A helical surface that mixes leucines and a phenylalanine with asparagines and arginines poses a chemical problem: a binder must cover the greasy groups without stranding the polar ones away from water. Here that surface belonged to a tetratricopeptide repeat protein from Wolbachia, possibly a single domain of it, and the binder was a nanobody.

Target sequence: MITRKKKTLLERALPISEKHYGPDYFEVAAILTNLSSSYGTLGNHNKQKELLERTLTIKEKHYGPDHFEVARTLANLGNSYRALGTPQKAKELLERALPVLRTCLKSS

Starting nanobody: EVQLVESGGGLVQAGGSLRLFCAASGFTVSDYIMAWLRQAPGKRREWVALIFELGLTTYADSVKDRFTISRDNAKNTVSLQMNSLKPEDTAIYFCARVQPGGRVLWGQGTQVTVSS

Structure prediction before any mutation:
């Protein structure tokens, strides 16, 4: 119920953000991430994965492949693969993310 | 105001179990990567467990299969279940929120002491 309301609002916001910023701009990535969470909560893990893959592309372009935000997205994409029954792919994505995350935790 | 308050620490015999709790206020725990870290006497602070926004978890090798991080979104808490405790697990344990950009907000910590 709350999740469906959040999803509806995000689906309305996405095209507005895409028109304003462009479809591959960083602000679009934030909406895609939140929308992916809503789809996952509602059980649509394929759509969740699709949105996170797009998010990853945007963040890799904006930040470069070794940035915290890319690592964060890799881990969340791994979760969608786990939910879809492919835990080995989830492990591979997490292993790519961990060195970056560990560096952030040490620096803090 | 954003706060993290840890509880559940104490003295426990080797082989025993303990559950730590982190009460968060001022933000929603599922919107951030949440973590447990620990600092043993004379050592640097080290990460122990992470839980990601979408629920994936990962653990340091030293605690894998013994510790479980979990989250209760209704209570806005993060927990660490610690089983098969060893004297080398003795440390101050910190709950942490990883902020956008990778900066970390810490709680004040809770002491865990594991006796032989």
């Amino acid at each position: 119920m709350i999740t469906r309301k959040k999803k509806t609002l995000l689906e309305r916001a996405l095209p507005i953000s895409e028109k304003h910023y462009g479809p591959d701009y960083f602000e679009v990535a934030a909406i895609l991430t939140n929308l992916s969470s809503s789809y996952g909560t509602l059980g649509n893990h394929n759509k969740q994965k699709e949105l996170l893959e797009r998010t990853l592309t945007i963040k890799e372009k904006h930040y470069g492949p070794d940035h915290f935000e890319v690592a964060r997205t890799l881990a969340n994409l791994g979760n969608s693969y786990r939910a879809l029954g492919t835990p080995q792919k989830a492990k591979e994505l997490l292993e790519r993310a961990l060195p970056v995350l560990r560096t952030c935790l040490k620096s803090s | 105001e954003v706060q993290l308050v840890e509880s559940g620490g104490g003295l426990v015999q080797a082989g025993g179990s303990l559950r730590l709790f982190c009460a968060a206020s001022g933000f929603t725990v599922s919107d951030y990567i949440m973590a447990w870290l620990r600092q043993a006497p004379g050592k640097r602070r080290e990460w122990v467990a992470l839980i990601f926004e979408l629920g994936l978890t990962t653990y340091a090798d030293s605690v894998k299969d013994r510790f479980t991080i979990s989250r209760d979104n209704a209570k806005n808490t993060v927990s660490l279940q610690m089983n098969s405790l060893k004297p080398e697990d003795t440390a101050i344990y910190f709950c942490a929120r990883v902020q956008p950009g990778g900066r970390v907000l810490w709680g004040q910590g809770t002491q865990v002491t594991v006796s032989s």

All structures and binding effects described here were computed, and none was measured. Numbering runs sequentially along each chain, without an antibody scheme. Each round edited the working design, meaning the best one so far.

## Round 1: position 101

The first swap was G to I at position 101 in the binder's CDR3 loop, where glycine only grazed target F68 and E69. So edited, the nanobody was predicted to bind more strongly, and it became the working design.

I101 packed against target T103, C104 and S107. Binder I33 gained target L101, and binder L37 and V98 gained target L105, although V98 left target F68 and binder V104 left target S108. The added hydrocarbon probably seated the loop against the target's last helix.

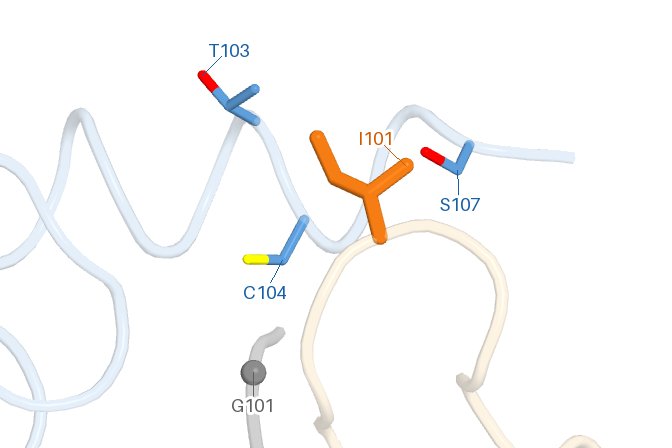
G to I at position 101 near target T103, C104 and S107, with the old binder overlaid on the new pose (old side chain gray, new orange, target blue). Here and below, any dashes link polar atoms that lie close in one sampled model; the text follows the consensus of the predictions, so the two can differ.

## Round 2: position 101

Next came I to S at position 101, replacing the side chain lying against target T103, C104 and S107. With serine present, modelled binding appeared diminished, so isoleucine stayed.

S101 merely brushed target F68, and binder I33 and L37 lost their new leucine contacts. Like glycine, serine seemed too small to anchor the loop.

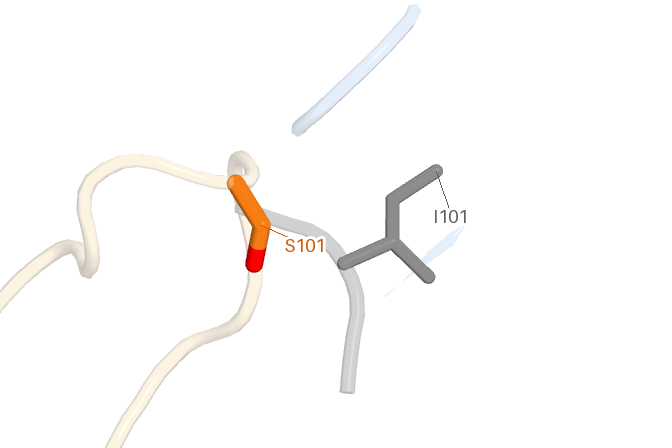
I to S at position 101, with the old binder overlaid on the new pose and no target residue close enough to draw.

## Round 3: positions 56 and 104

This round paired L to M at position 56, in CDR2, with V to T at position 104, in CDR3. L56 had touched target N79, R82 and L94, with a backbone hydrogen bond to N79, while V104 had skimmed target C104. Predicted binding afterward improved, and both swaps were kept.

M56 lay against target G78, N79, A90 and L94, and T104 hydrogen-bonded to the backbone of target C104. Methionine's flexible reach, threonine's hydroxyl or both could have been responsible.

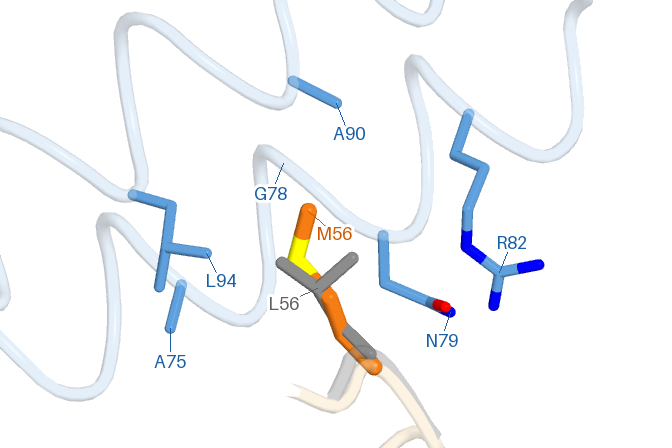
L to M at position 56, with target G78, N79, R82, A90 and L94.

## Round 4: position 100

The swap P to L at position 100 replaced a CDR3 proline resting on target F68. For this variant, computed binding persisted about unchanged, and proline was retained.

Leucine also rested on F68, apparently offering a comparable nonpolar surface.

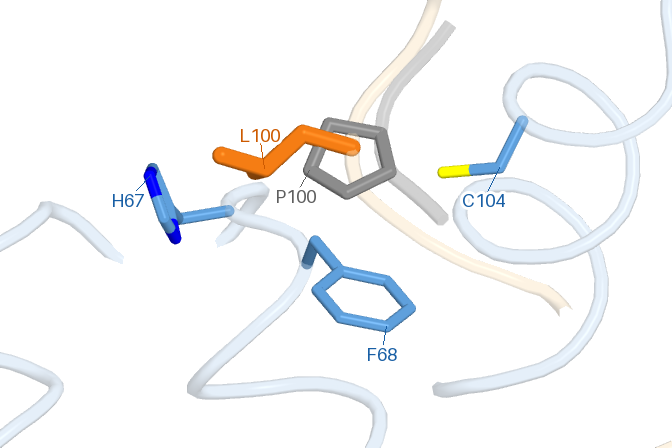
P to L at position 100, with target H67, F68 and C104.

## Round 5: position 98

In CDR3, V to M at position 98 lengthened a side chain touching target F68 and L105. This left the modelled binder about as sticky as before, so valine stayed.

M98 kept both contacts and added target L101, while binder E53 gained a hydrogen bond to target N76. The cost of ordering a flexible chain may have offset these gains.

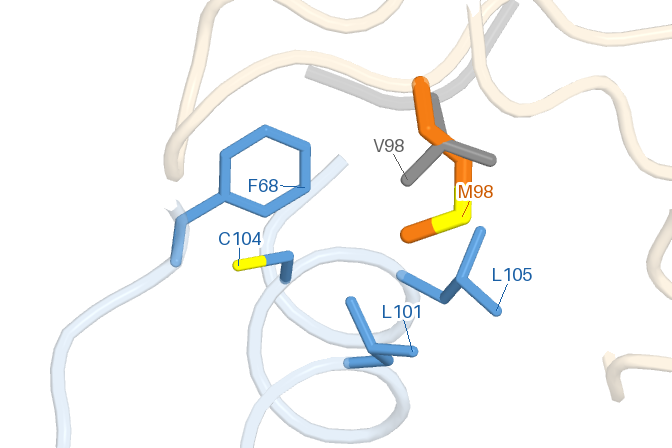
V to M at position 98, with target F68, L101, C104 and L105.

## Round 6: position 52

The swap F to I at position 52 removed a CDR2 ring nestled against target A75, L94 and L101. The predicted change in binding was negligible, and phenylalanine remained.

I52 touched target A75 and N76, while binder A35 and E53 picked up contacts and binder I33 lost target F68. Those readjustments may have compensated for the ring.

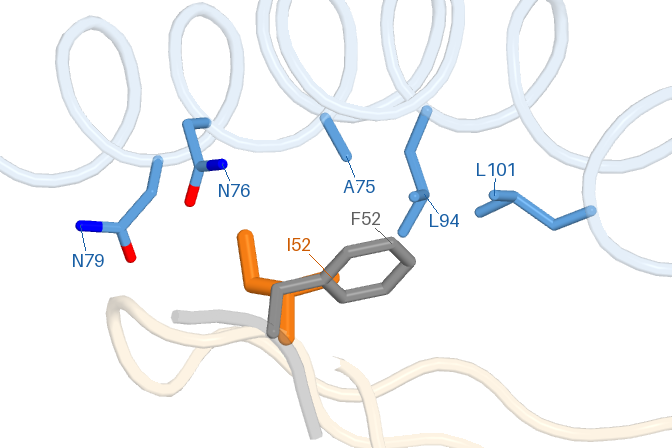
F to I at position 52, with target A75, N76, L94 and L101.

## Round 7: positions 54 and 58

Two CDR2 swaps came together, L to Y at position 54 and T to F at position 58. L54 had lain against target N76 and N79, with a backbone hydrogen bond to N79, and T58 against target L94. So edited, the nanobody was expected to bind far less strongly, and neither swap was kept.

Y54 retained the packing but lost the hydrogen bond. F58 reached target L94 and L98, while binder F52 lost L94. Crowding by either new ring was plausible, but their effects could not be separated.

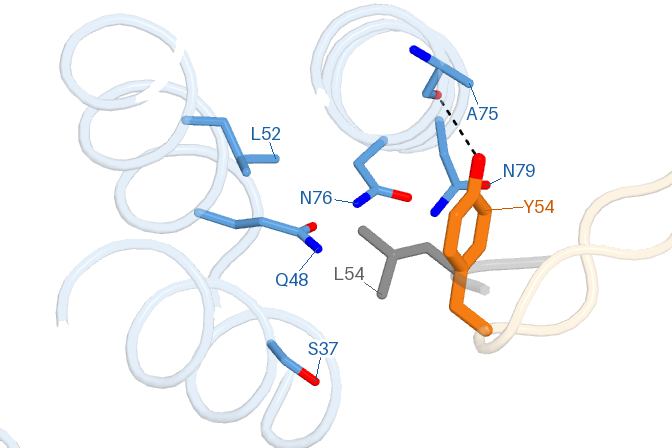
L to Y at position 54, with target S37, Q48, N76 and N79.

## Round 8: position 98

The swap V to Y at position 98 put a ring where valine met target F68 and L105. In its presence, predicted binding appeared weaker, so valine stayed.

Y98 touched target F68, C104 and L105 and hydrogen-bonded to the C104 backbone. However, the pose shifted, binder T104 lost its own bond to that backbone, and binder L37 left L105. The space seemed to accommodate flexible methionine better than a rigid ring.

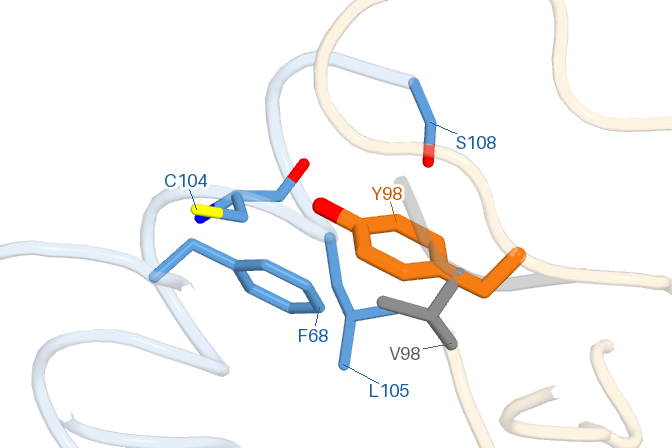
V to Y at position 98, with target F68, C104, L105 and S108.

## Round 9: position 56

Next, M to I at position 56 replaced the chain spanning target G78, N79, A90 and L94. Computed binding afterward was reduced, and methionine was retained.

I56 touched target N79, R82 and L94, much as leucine had. An unbranched chain probably reached G78 and A90 more easily.

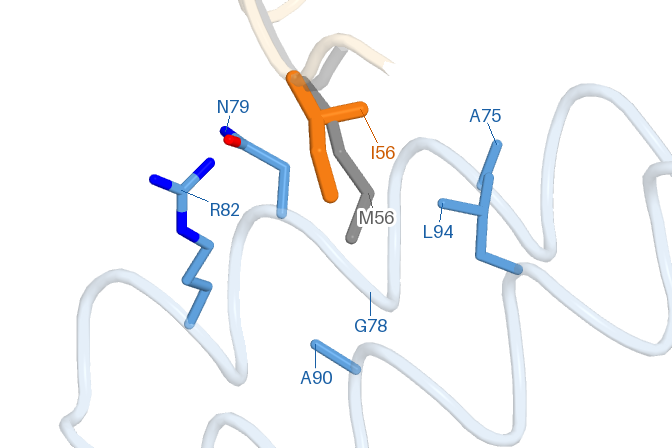
M to I at position 56, with target G78, N79, R82, A90 and L94.

## Round 10: positions 33 and 53

This round combined I to V at position 33, in CDR1, with E to A at position 53, in CDR2. I33 had contacted target F68 and L101, and E53 had formed a salt bridge with target R72. For this variant, predicted binding deteriorated sharply, and both swaps were dropped.

V33 only grazed R72, A53 had no lasting partner, and binder T58 lost target L94. Lost packing and lost charge pairing could each have contributed.

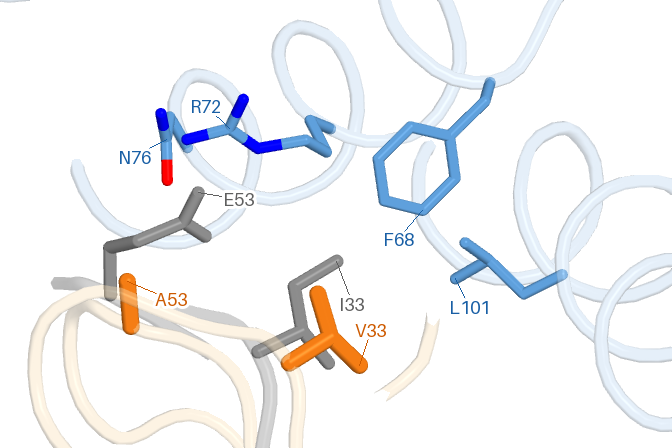
I to V at position 33 and E to A at position 53, with target F68, R72, N76 and L101.

## Round 11: position 55

In CDR2, G to T at position 55 added a side chain where glycine skimmed target N79 and R82. The modelled binder became neither noticeably more nor less sticky, and glycine stayed.

Binder E53 gained a hydrogen bond to target N76, but T55 stayed as peripheral as glycine, which probably explained the indifference.

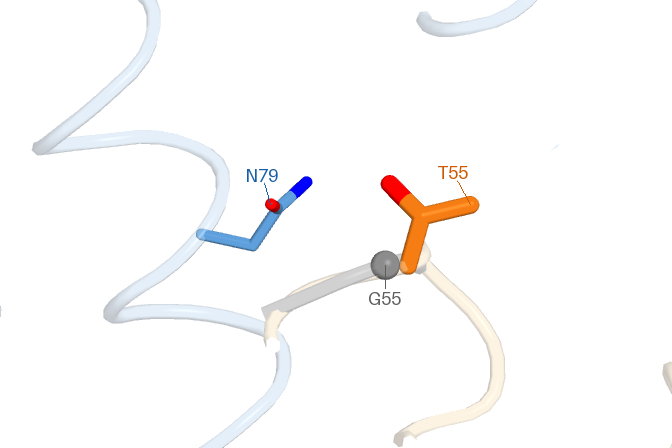
G to T at position 55, with target N79.

## Round 12: position 53

The swap E to T at position 53 removed the charge paired with target R72. The predicted effect was a decrease in binding, so glutamate remained.

T53 hydrogen-bonded to target N76, while binder I33 lost target F68 and binder W47 lost target L105. A neutral hydrogen bond apparently could not replace the salt bridge.

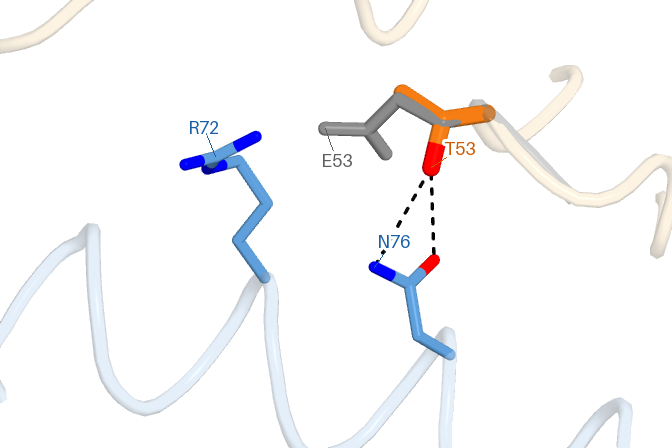
E to T at position 53, with target R72 and N76.

## Round 13: position 53

Then E to K at position 53 reversed the charge facing target R72. With this edit, the nanobody was predicted to bind less strongly, and glutamate again stayed.

K53 found no stable partner, and binder T58 lost target L94. Lysine could not pair with arginine and may have been repelled by it.

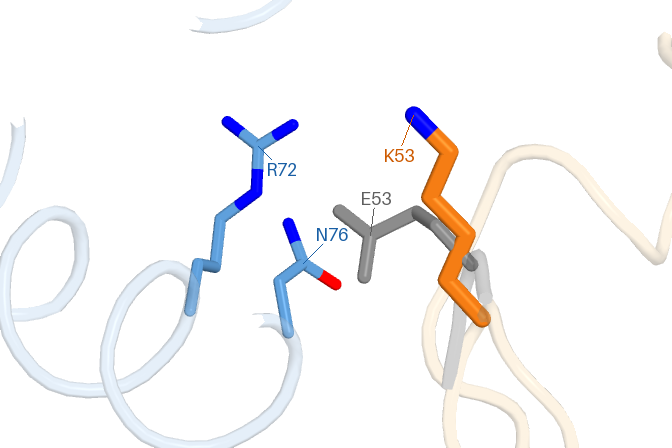
E to K at position 53, with target R72 and N76.

## Round 14: position 99

The swap Q to G at position 99 removed a CDR3 side chain that hardly met target F68 and C104. With glycine present, computed binding appeared enhanced, and the swap joined the working design.

Contacts remained just as faint and did not explain the gain. Glycine may have allowed a less strained loop backbone.

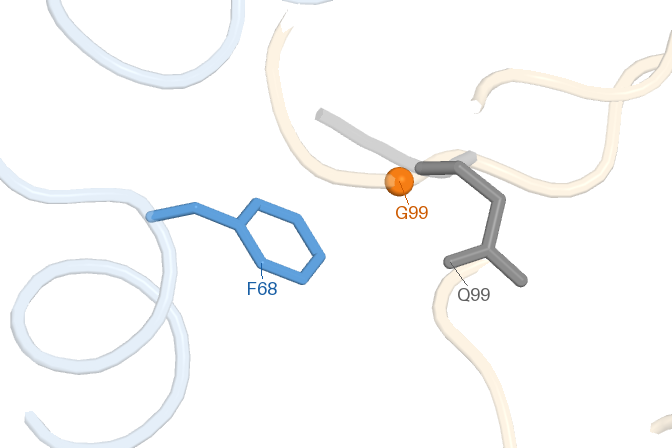
Q to G at position 99, with target F68.

## Round 15: position 100

Next door, P to V at position 100 replaced the proline lying on target F68. Modelled binding after the swap was reduced, so proline stayed.

Valine still touched F68, leaving no explanation in the contacts. Since leucine had been tolerated, valine's branching near the backbone may have mattered, although the neighbouring residue had also changed since then.

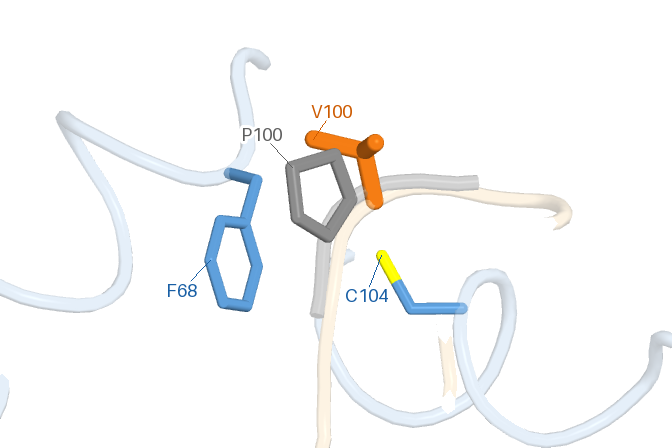
P to V at position 100, with target F68 and C104.

## Round 16: position 50

In CDR2, L to R at position 50 replaced a residue lightly touching target L98, L101 and L105. For this variant, predicted binding deteriorated greatly, and leucine was retained.

The complex could not be modelled reliably, so no new contacts could be read. Burying a charge among leucines was a plausible cause.

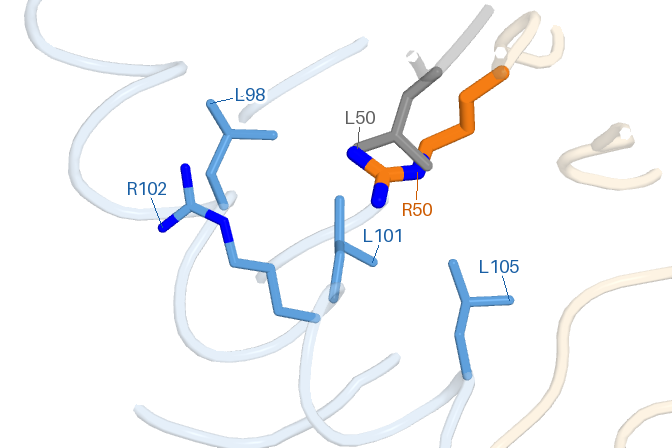
L to R at position 50, with target L98, L101, R102 and L105.

## Round 17: position 99

The swap G to S at position 99 added a small side chain where glycine brushed target F68 and C104. It made the modelled binder less sticky, so glycine stayed.

The faint contacts were unchanged. With both serine and glutamine trailing glycine, backbone freedom seemed the likelier explanation.

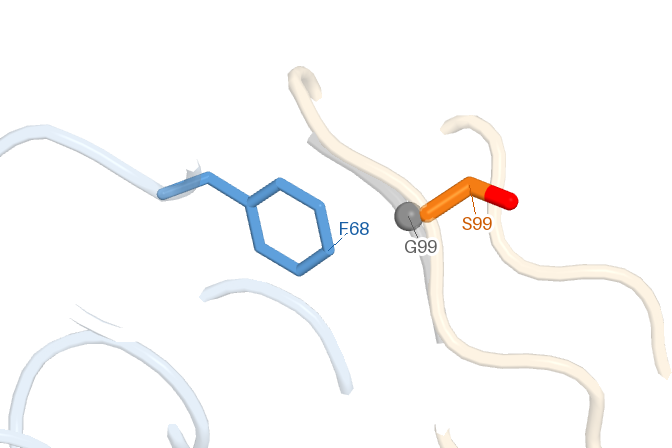
G to S at position 99, with target F68.

## Round 18: position 55

The swap G to E at position 55 introduced an acid where glycine grazed target R82. Essentially no change in binding was predicted, and glycine remained.

E55 formed no persistent contact, even with that arginine. Like threonine, it probably sat largely in solvent.

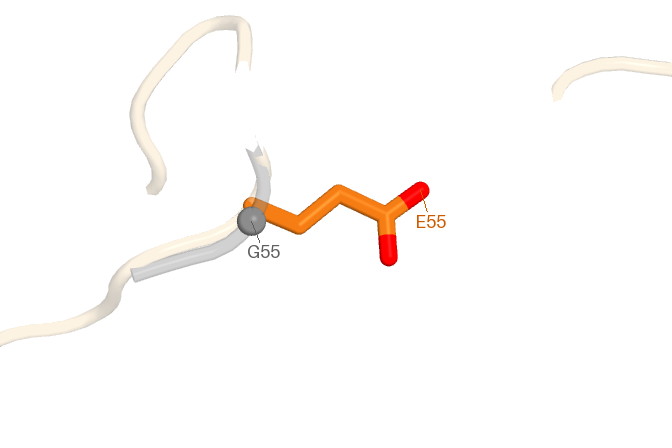
G to E at position 55, with no target residue close enough to draw.

## Round 19: position 54

The swap L to Q at position 54 replaced the leucine that lay against target N76 and N79 and made a backbone hydrogen bond to N79. So edited, the nanobody was expected to bind more strongly, and glutamine was kept.

Q54 hydrogen-bonded to target S36 and Q48, packed against target S37 and N76, and made backbone hydrogen bonds to N76 and N79. Binder E53 also bonded to N76. A slender amide, able to donate and accept hydrogen bonds, probably suited this polar patch better than hydrocarbon.

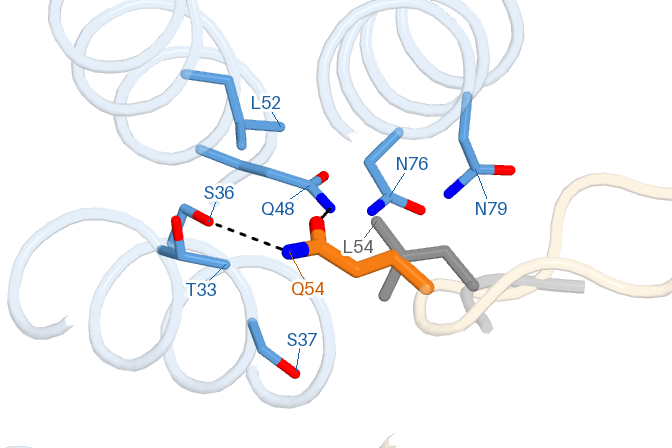
L to Q at position 54, with target S36, S37, Q48, N76 and N79.

## What the predictions favored

The best design carried Q54, M56, G99, I101 and T104. It was predicted to bind far better than the start, with a confidently modelled interface.

Final nanobody: EVQLVESGGGLVQAGGSLRLFCAASGFTVSDYIMAWLRQAPGKRREWVALIFEQGMTTYADSVKDRFTISRDNAKNTVSLQMNSLKPEDTAIYFCARVGPIGRTLWGQGTQVTVSS

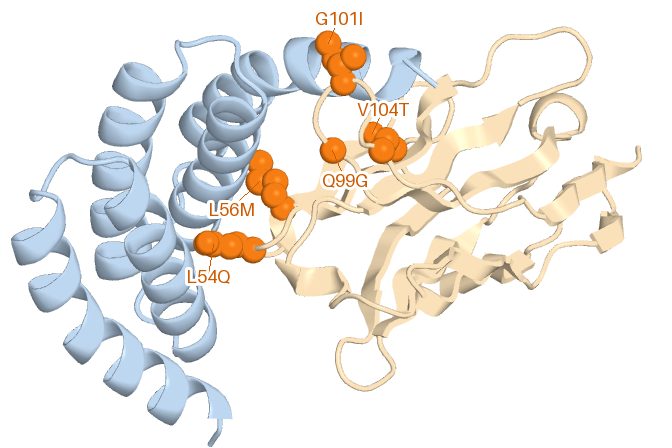
The final complex, with the target pale blue, the binder pale orange and side chains that differ from the start as orange spheres.

On the site's polar side, the predictions favored an acid at binder position 53 for target R72, and an amide at 54 for target S36 and Q48. Beside them, unbranched methionine at 56 reached target G78 and A90.

On the greasy side, they favored a sizeable hydrophobic residue at binder position 101, against target T103 and C104. Nonpolar binder residues at 33, 37, 47, 52, 98 and 100 covered target F68, L94, L101 and L105. Glycine was preferred at binder position 99, while the contribution of T104 was never isolated.

The predictions argued against arginine at binder position 50, losing the acid at 53, isoleucine at 56, tyrosine at 98, valine at 100, a tiny residue at 101, and aromatic rings at 54 and 58 together.